A tyrosine lies at the centre of this site, on a β-strand crowded with arginines and bordered by helices. The target is a NIPSNAP domain-containing protein, and the binder is a nanobody of 125 residues.

Target sequence: MITIHLRYTIDPEQLDVFEDYARRWMGLVERFGGEHHGYFLPEESDNDEAFALFTFPSLAEYERYRRAAESDDDCAAAYRLARDTGCIRRYERRFQRPLFPRSSASRRSLAGAEADRGQLD

Starting nanobody: QVQLVETGGGLVQTGGSLRLSCKASGRTFLLKVMGWFRQAPGKERDFVAKIDLELGRTTYADSVKGRFTISRDNASNMVYLLMNNLKPEDTAVYYCAAGEPYDYDSNSPDDFDYWGQGTQVTVSS

Predicted complex (target, then binder):
């Protein structure tokens, strides 16, 4: 699995436009087979910084998504929204291996002893 | 690894037009920006134009604004430079460049990680 970590520098005067952009992409990423973990907007810190995280099964699946998005009308509309408004000043993209929290401690108690193998997924 | 290959250079008369092409191959999904630089004999590489591959934002050197147009074909990983109203001072080797780190405030060659081998453009009087 591969997680895409996006860090945005946004125009703080256009946060509502950026929220529209973000809501579009949360739907679009999932339409193309990704799992979106959400956008994280400014609150009490820097007023121009936002993050997004989403996960694909592999880099190959992510690459397939990127190619499909280049010819998709809804993706094109989302790109135009950001381009025409200038709501995004910069962005950074990182490819990271996800390490999610364990979802159930009951599997460990069923085994009768703590399994330190990390066999959850 | 990303490989960049330029095509479309040649000899053209003053006032003429030429279109350069750059094909990206390899791990191209890492790229954030593609652009063009040029280098005349005995000079440093000068910025010409760049395009953000996700946002579509374009940036031009002052010397080429209104004459040159950078564009992108998303389906083929191609970036183009349409050069109109060419002048003798446009004579140079033109390099395609691409970067993974992106900095909107910098047009320095140091911000681009991948380079093509260059294509010669010669504008005759």
């Amino acid at each position: 699995m591969i997680t895409i970590h996006l860090r945005y520098t946004i125009d703080p005067e256009q946060l509502d436009v950026f929220e529209d952009y973000a809501r579009r992409w949360m739907g679009l990423v999932e339409r193309f087979g990704g799992e979106h973990h959400g956008y994280f907007l400014p609150e009490e810190s820097d007023n121009d910084e936002a993050f997004a995280l989403f996960t694909f099964p592999s880099l190959a699946e992510y690459e397939r998504y990127r190619r499909a998005a280049e010819s998709d009308d809804d993706c094109a509309a989302a790109y135009r929204l950001a381009r025409d408004t200038g709501c995004i000043r910069r962005y950074e993209r990182r490819f990271q291996r996800p390490l999610f929290p364990r979802s159930s401690a009951s599997r460990r108690s069923l085994a009768g002893a703590e399994a330190d193998r990390g066999q959850l997924d | 690894q990303v490989q960049l290959v330029e095509t479309g250079g040649g000899l053209v008369q003053t006032g003429g037009s030429l279109r350069l092409s750059c094909k990206a191959s390899g791990r191209t999904f890492l790229l954030k920006v593609m652009g063009w630089f040029r280098q005349a004999p005995g000079k440093e590489r000068d910025f010409v134009a760049k395009i953000d591959l996700e946002l579509g934002r374009t940036t031009y050197a002052d010397s080429v604004k209104g004459r040159f147009t950078i564009s992108r074909d998303n389906a083929s990983n191609m970036v183009y430079l349409l050069m109109n109203n060419l002048k003798p001072e446009d004579t140079a080797v033109y390099y395609c460049a691409a970067g993974e780190p992106y900095d909107y405030d910098s047009n320095s060659p140091d911000d681009f990680d991948y380079w093509g081998q260059g294509t010669q453009v010669t504008v005759s009087s």

Residues are numbered sequentially along each chain, not by an antibody scheme. Every structure here is computed, and every gain, loss or lack of change is an estimate rather than a measurement.

That tyrosine is the target's Y91, and in the starting model the binder's K32, D52 and L55 gather around it. On one side, CDR1 rests on a hydrophobic patch that includes the target's L59 and F95. On the other, CDR3 meets the target's R90. Each mutant carries one substitution made on the running best, which is initially the starting design, and is compared with it.

D103→N, in CDR3, is predicted to be neutral. The aspartate only grazes the target's R90, and the asparagine makes no lasting contact with the target. In this pose the charge seems to contribute little, and the starting design remains the running best.

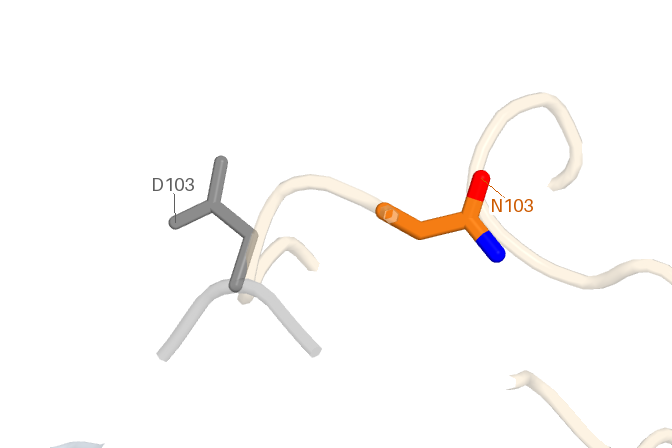
D103→N, with the old binder laid onto the new pose, the old side chain gray and the new one orange; target residues, blue in the close-ups, are too distant to be drawn here. The close-ups each come from a single predicted structure, whose polar contacts are dashed; the description keeps to bonds found in a majority of the models.

L55→F, in CDR2, is expected to help. The leucine packs against the target's I88 and Y91, while the phenylalanine also reaches Y21, Y79, A82 and R83, a largely hydrophobic pocket. The pose shifts too. The binder's Y102 gains a backbone-to-backbone hydrogen bond with the target's Y91, its F29 leaves the target's Y62 and E63, and its K32 comes close to the like-charged target residue R93. The gain could owe as much to this reseating as to the ring itself. This mutant becomes the running best.

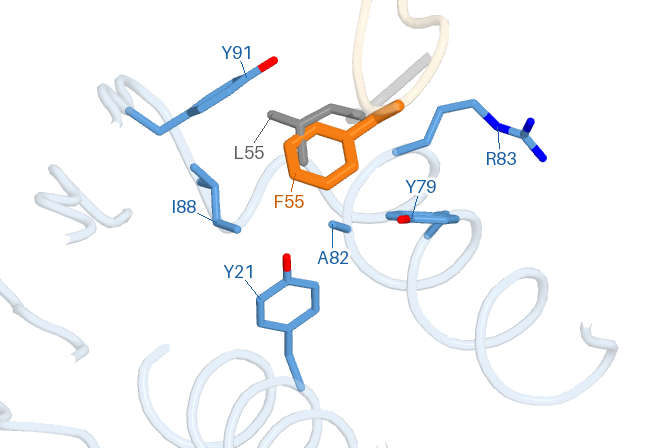
L55→F among the target's Y21, Y79, A82, R83, I88 and Y91.

P101→I, in CDR3, is predicted to strengthen binding greatly. Proline packs on the target's R90 alone, whereas isoleucine covers both R90 and E92. These side chains point to the same face of the strand, and their aliphatic stems can support a branched hydrophobic group. Removing proline may also let the loop settle more comfortably. Nearby, the binder's R57 moves its hydrogen bond from the backbone of the target's R83 to that of I88. I101 is carried forward with F55.

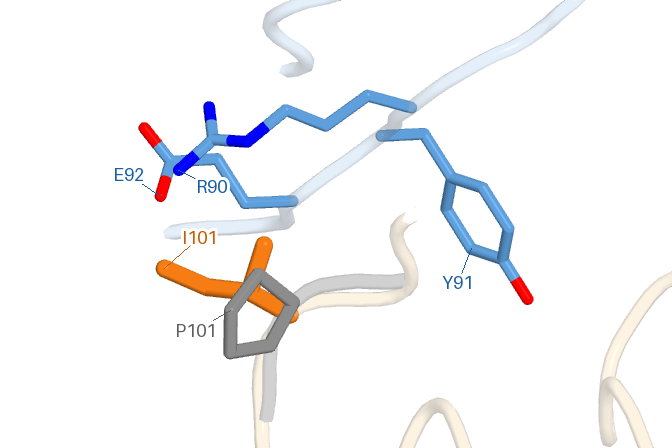
P101→I beside the target's R90, Y91 and E92.

D105→P, also in CDR3, is predicted to be severely damaging. In the running best, D105 forms a salt bridge with the target's R89, which proline hardly reaches. CDR2 suffers as well, with D52 losing its packing on the target's Y91 and R57 losing its hold on the target's R83 and I88. The lost charge pair and a constrained backbone probably both contribute, so D105 stays.

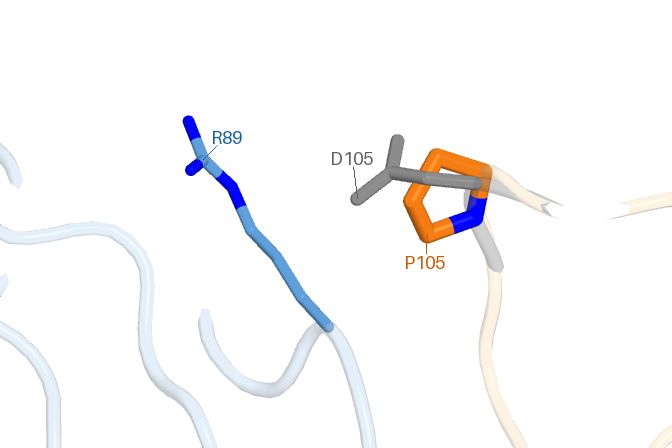
D105→P near the target's R89.

D105→W is expected to hurt. Tryptophan can stack against an arginine, but here it only brushes the target's R89, and the binder's R57 again comes away from the target's R83. Both replacements give up the salt bridge and both fare worse, which suggests that the carboxylate is what matters. The aspartate is kept.

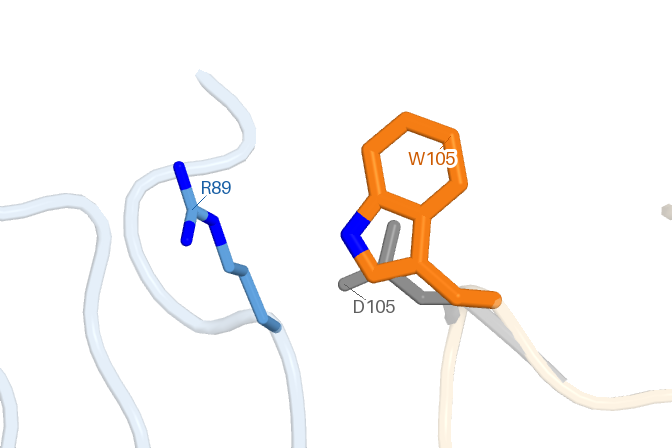
D105→W near the target's R89.

F55→V is predicted to be tolerated. Valine retains packing on the target's Y79 and R83 and adds a backbone hydrogen bond to R83, but loses Y21, A82, I88 and Y91. That so much packing can go with little effect argues that filling the pocket is not essential, though the new hydrogen bond may compensate. The running best keeps F55.

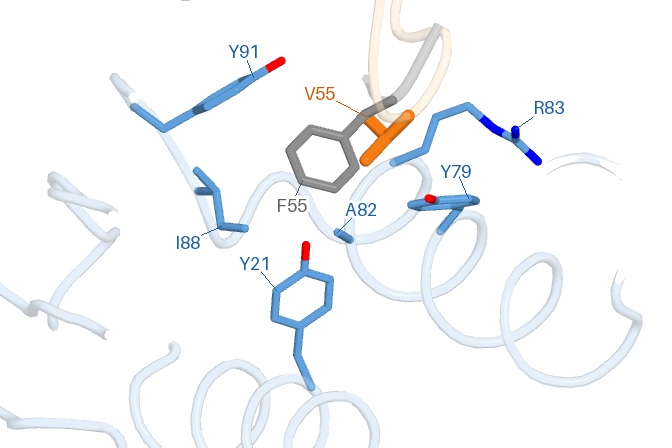
F55→V with the target's Y21, Y79, A82, R83, I88 and Y91.

For F29→D, in CDR1, the prediction is strongly deleterious. The phenylalanine lies against the target's L59 and F95, and the aspartate finds no stable partner. A small charged group is poorly suited to this greasy surface, and the binder presumably loses an anchor at the edge of the interface. F29 is retained.

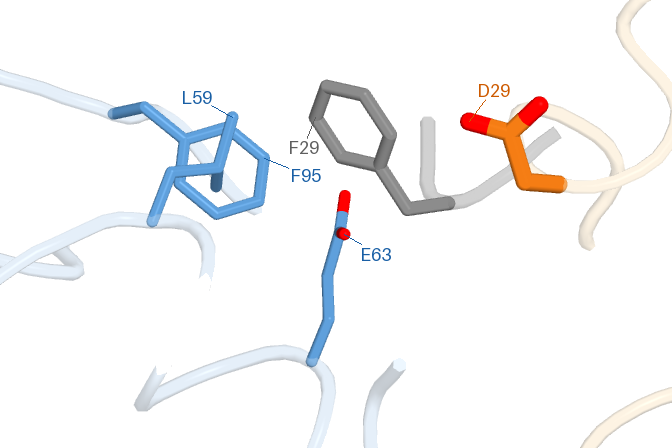
F29→D with the target's L59, E63 and F95.

Y102→V, in CDR3, is predicted to weaken binding sharply. The local contacts do not explain it, since valine keeps both the backbone hydrogen bond and the packing with the target's Y91. The losses are elsewhere: the binder's K32 and E54 give up their backbone hydrogen bonds to Y91, and E54 no longer packs on it. Perhaps the ring of Y102 helps hold the neighbouring loops in position around the target's tyrosine. The substitution is dropped.

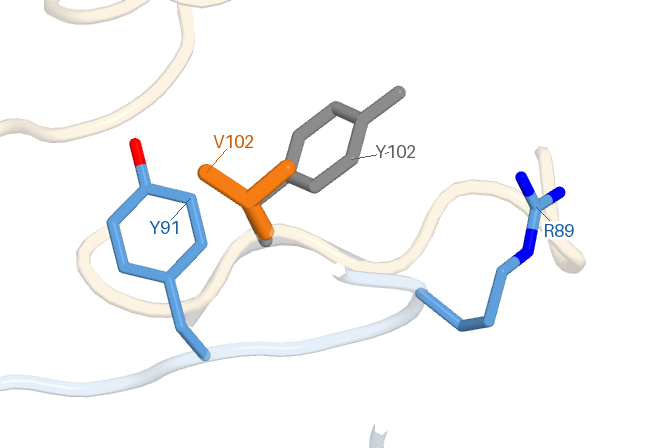
Y102→V beside the target's R89 and Y91.

D52→F, in CDR2, is expected to hurt badly. The aspartate hydrogen-bonds to the target's Y91 and packs against it, while the phenylalanine makes no sustained target contact. The binder's K32 and E54 also lose their backbone hydrogen bonds to Y91, although E54 finds a different hydrogen bond to it. A bulky nonpolar ring appears to disrupt a closely fitted polar arrangement, and D52 remains.

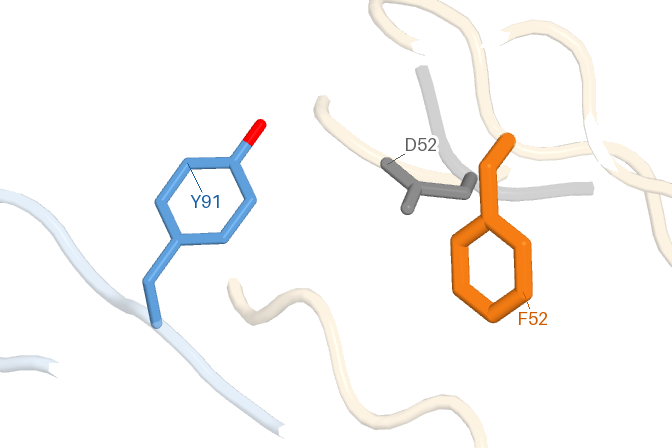
D52→F near the target's Y91.

E54→V, in the same loop, is predicted to be damaging. The glutamate forms salt bridges with the target's R66 and R93, packs on Y79 and Y91, and makes a backbone hydrogen bond to Y91. Valine preserves only the packing. Hydrophobic contact seems an inadequate replacement for an acid within reach of these arginines, so the running best is unchanged.

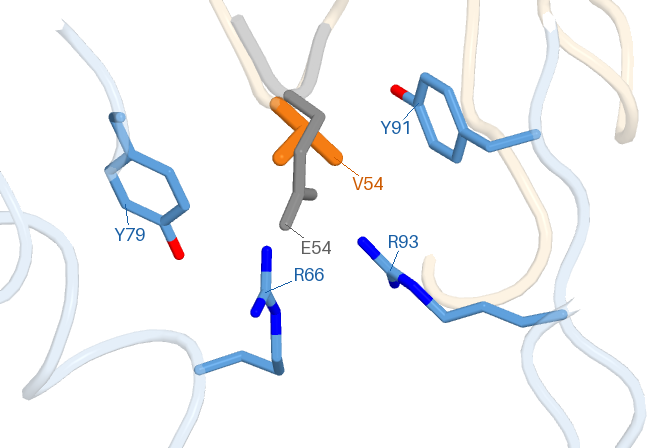
E54→V among the target's R66, Y79, Y91 and R93.

D103→Q is predicted to be deleterious. In the running best, D103 packs on the target's R90 and forms a salt bridge with it, and glutamine keeps the packing without the charge pair. The earlier asparagine was tested when the aspartate scarcely met R90, so the charge probably counts only once the loop sits close enough to use it. D103 is kept.

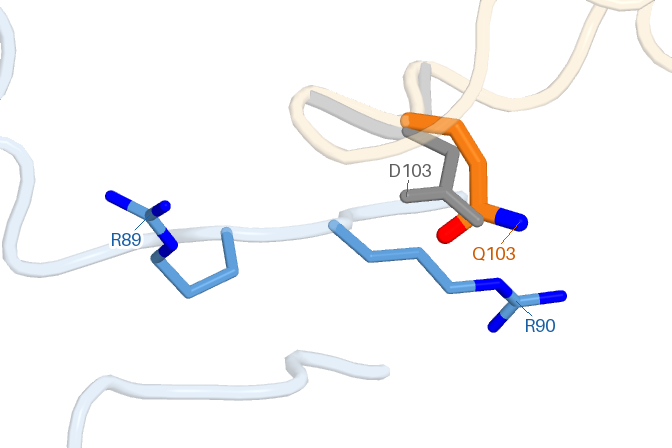
D103→Q beside the target's R89 and R90.

K32→A, in CDR1, is predicted to be advantageous. The lysine packs against the target's R93, placing positive charges side by side. Alanine removes that encounter while preserving the packing and backbone hydrogen bond with the target's Y91, and the binder's L31 gains a backbone hydrogen bond to R93. Relief of repulsion and a closer approach of the loop are the likely causes. A32 joins F55 and I101 in the running best.

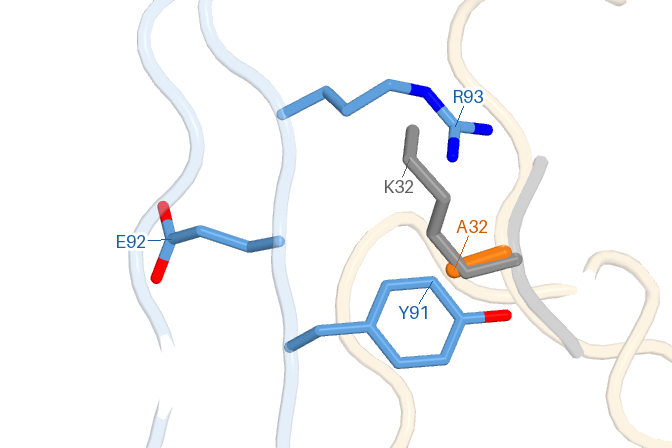
K32→A beside the target's Y91, E92 and R93.

D52→R is predicted to weaken binding. Arginine still hydrogen-bonds to the target's Y91 and packs on it, and even reaches Y79. Its neighbours rearrange, however: the binder's A32 and E54 lose their backbone hydrogen bonds to Y91, E54 leaves the target's Y79, and F55 picks up the target's E70 and C75. As with phenylalanine, a large side chain here seems to disturb the bonding around Y91, and a positive charge is an unlikely match for so basic a site. The aspartate stays.

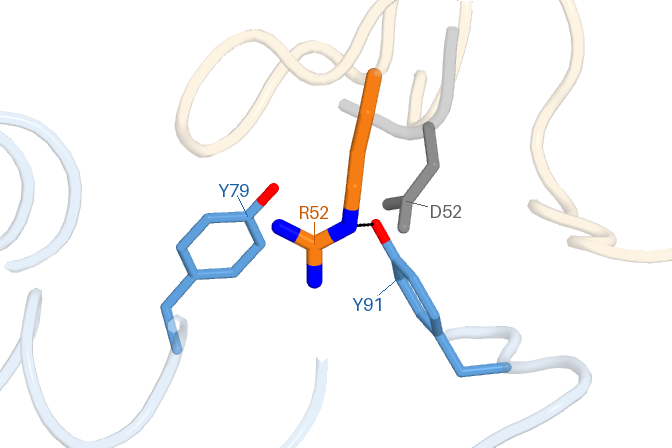
D52→R beside the target's Y79 and Y91.

With F55→I, the predicted effect is neutral. Isoleucine keeps the phenylalanine's partners on the target except Y21 and adds a backbone hydrogen bond to R83, while the binder's E54 gains a hydrogen bond to the target's Y79. An aliphatic side chain apparently serves about as well as the ring, and F55 is left in place.

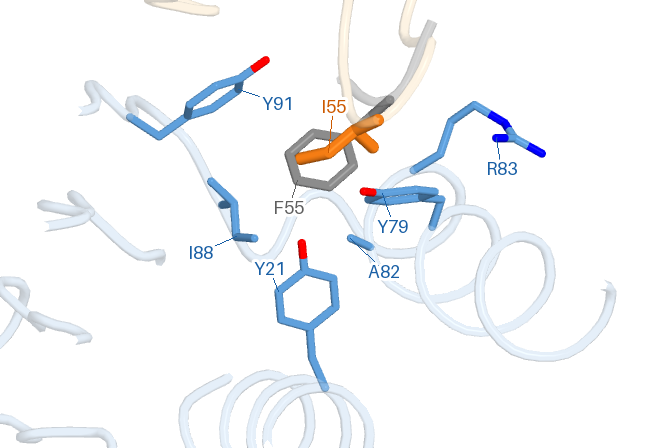
F55→I with the target's Y21, Y79, A82, R83, I88 and Y91.

F55→L, which restores the starting residue, is predicted to be tolerated. Leucine now packs on the target's Y79, A82 and I88 and makes a backbone hydrogen bond to R83, and the binder's E54 again hydrogen-bonds to Y79. This is a different seat from the one leucine had at the start. Phenylalanine's early advantage therefore seems to depend on context, fading once the pose has shifted and I101 and A32 are present. The running best keeps F55.

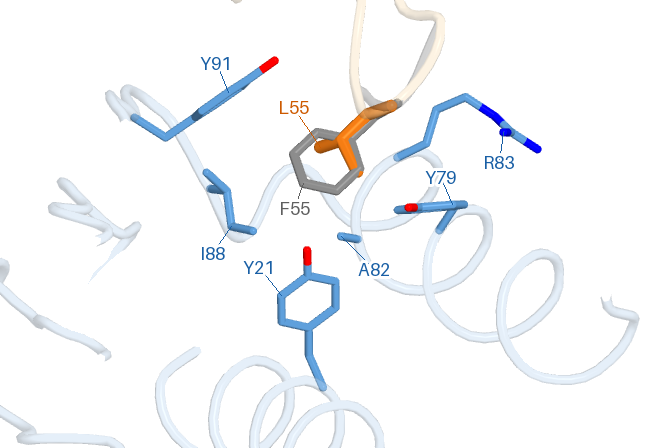
F55→L with the target's Y21, Y79, A82, R83, I88 and Y91.

The best design overall carries K32→A, L55→F and P101→I. It is predicted to bind far more strongly than the starting nanobody, and its interface is modelled with confidence.

Final nanobody: QVQLVETGGGLVQTGGSLRLSCKASGRTFLLAVMGWFRQAPGKERDFVAKIDLEFGRTTYADSVKGRFTISRDNASNMVYLLMNNLKPEDTAVYYCAAGEIYDYDSNSPDDFDYWGQGTQVTVSS

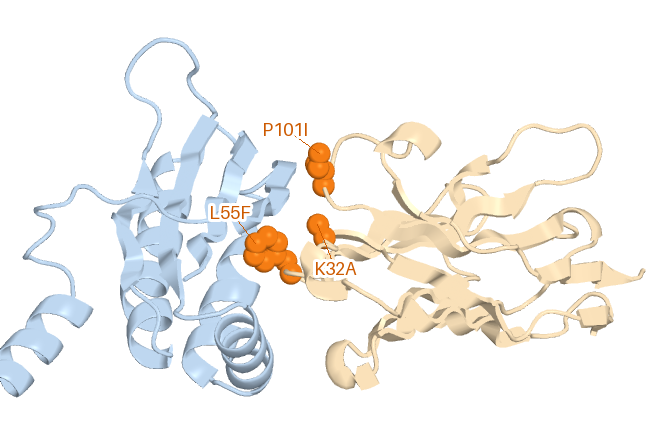
The final complex, with the target pale blue, the binder pale orange and the side chains that differ from the start as orange spheres.

The predictions favor a binder that surrounds the target's Y91 and hydrogen-bonds along its strand, as the binder's L31, A32, Y102 and Y104 do through backbone interactions. Around that tyrosine they favor a small residue at binder position 32, a compact aspartate at 52 and tyrosine over valine at 102. The target's arginines call for acids: E54 for R66 and R93, D105 for R89, and D103 where it can reach R90.

Hydrophobic side chains are favored at binder position 29, with phenylalanine on the target's L59 and F95, and at 101, with isoleucine across its R90 and E92. The pocket by the target's Y79 and R83 is more permissive, with phenylalanine, isoleucine, leucine and valine all comparable at position 55 in the improved designs. What the predictions disfavor is a positive charge beside the target's R93, an acid on its hydrophobic patch, bulk at binder position 52, and the loss of any carboxylate that is paired with a target arginine.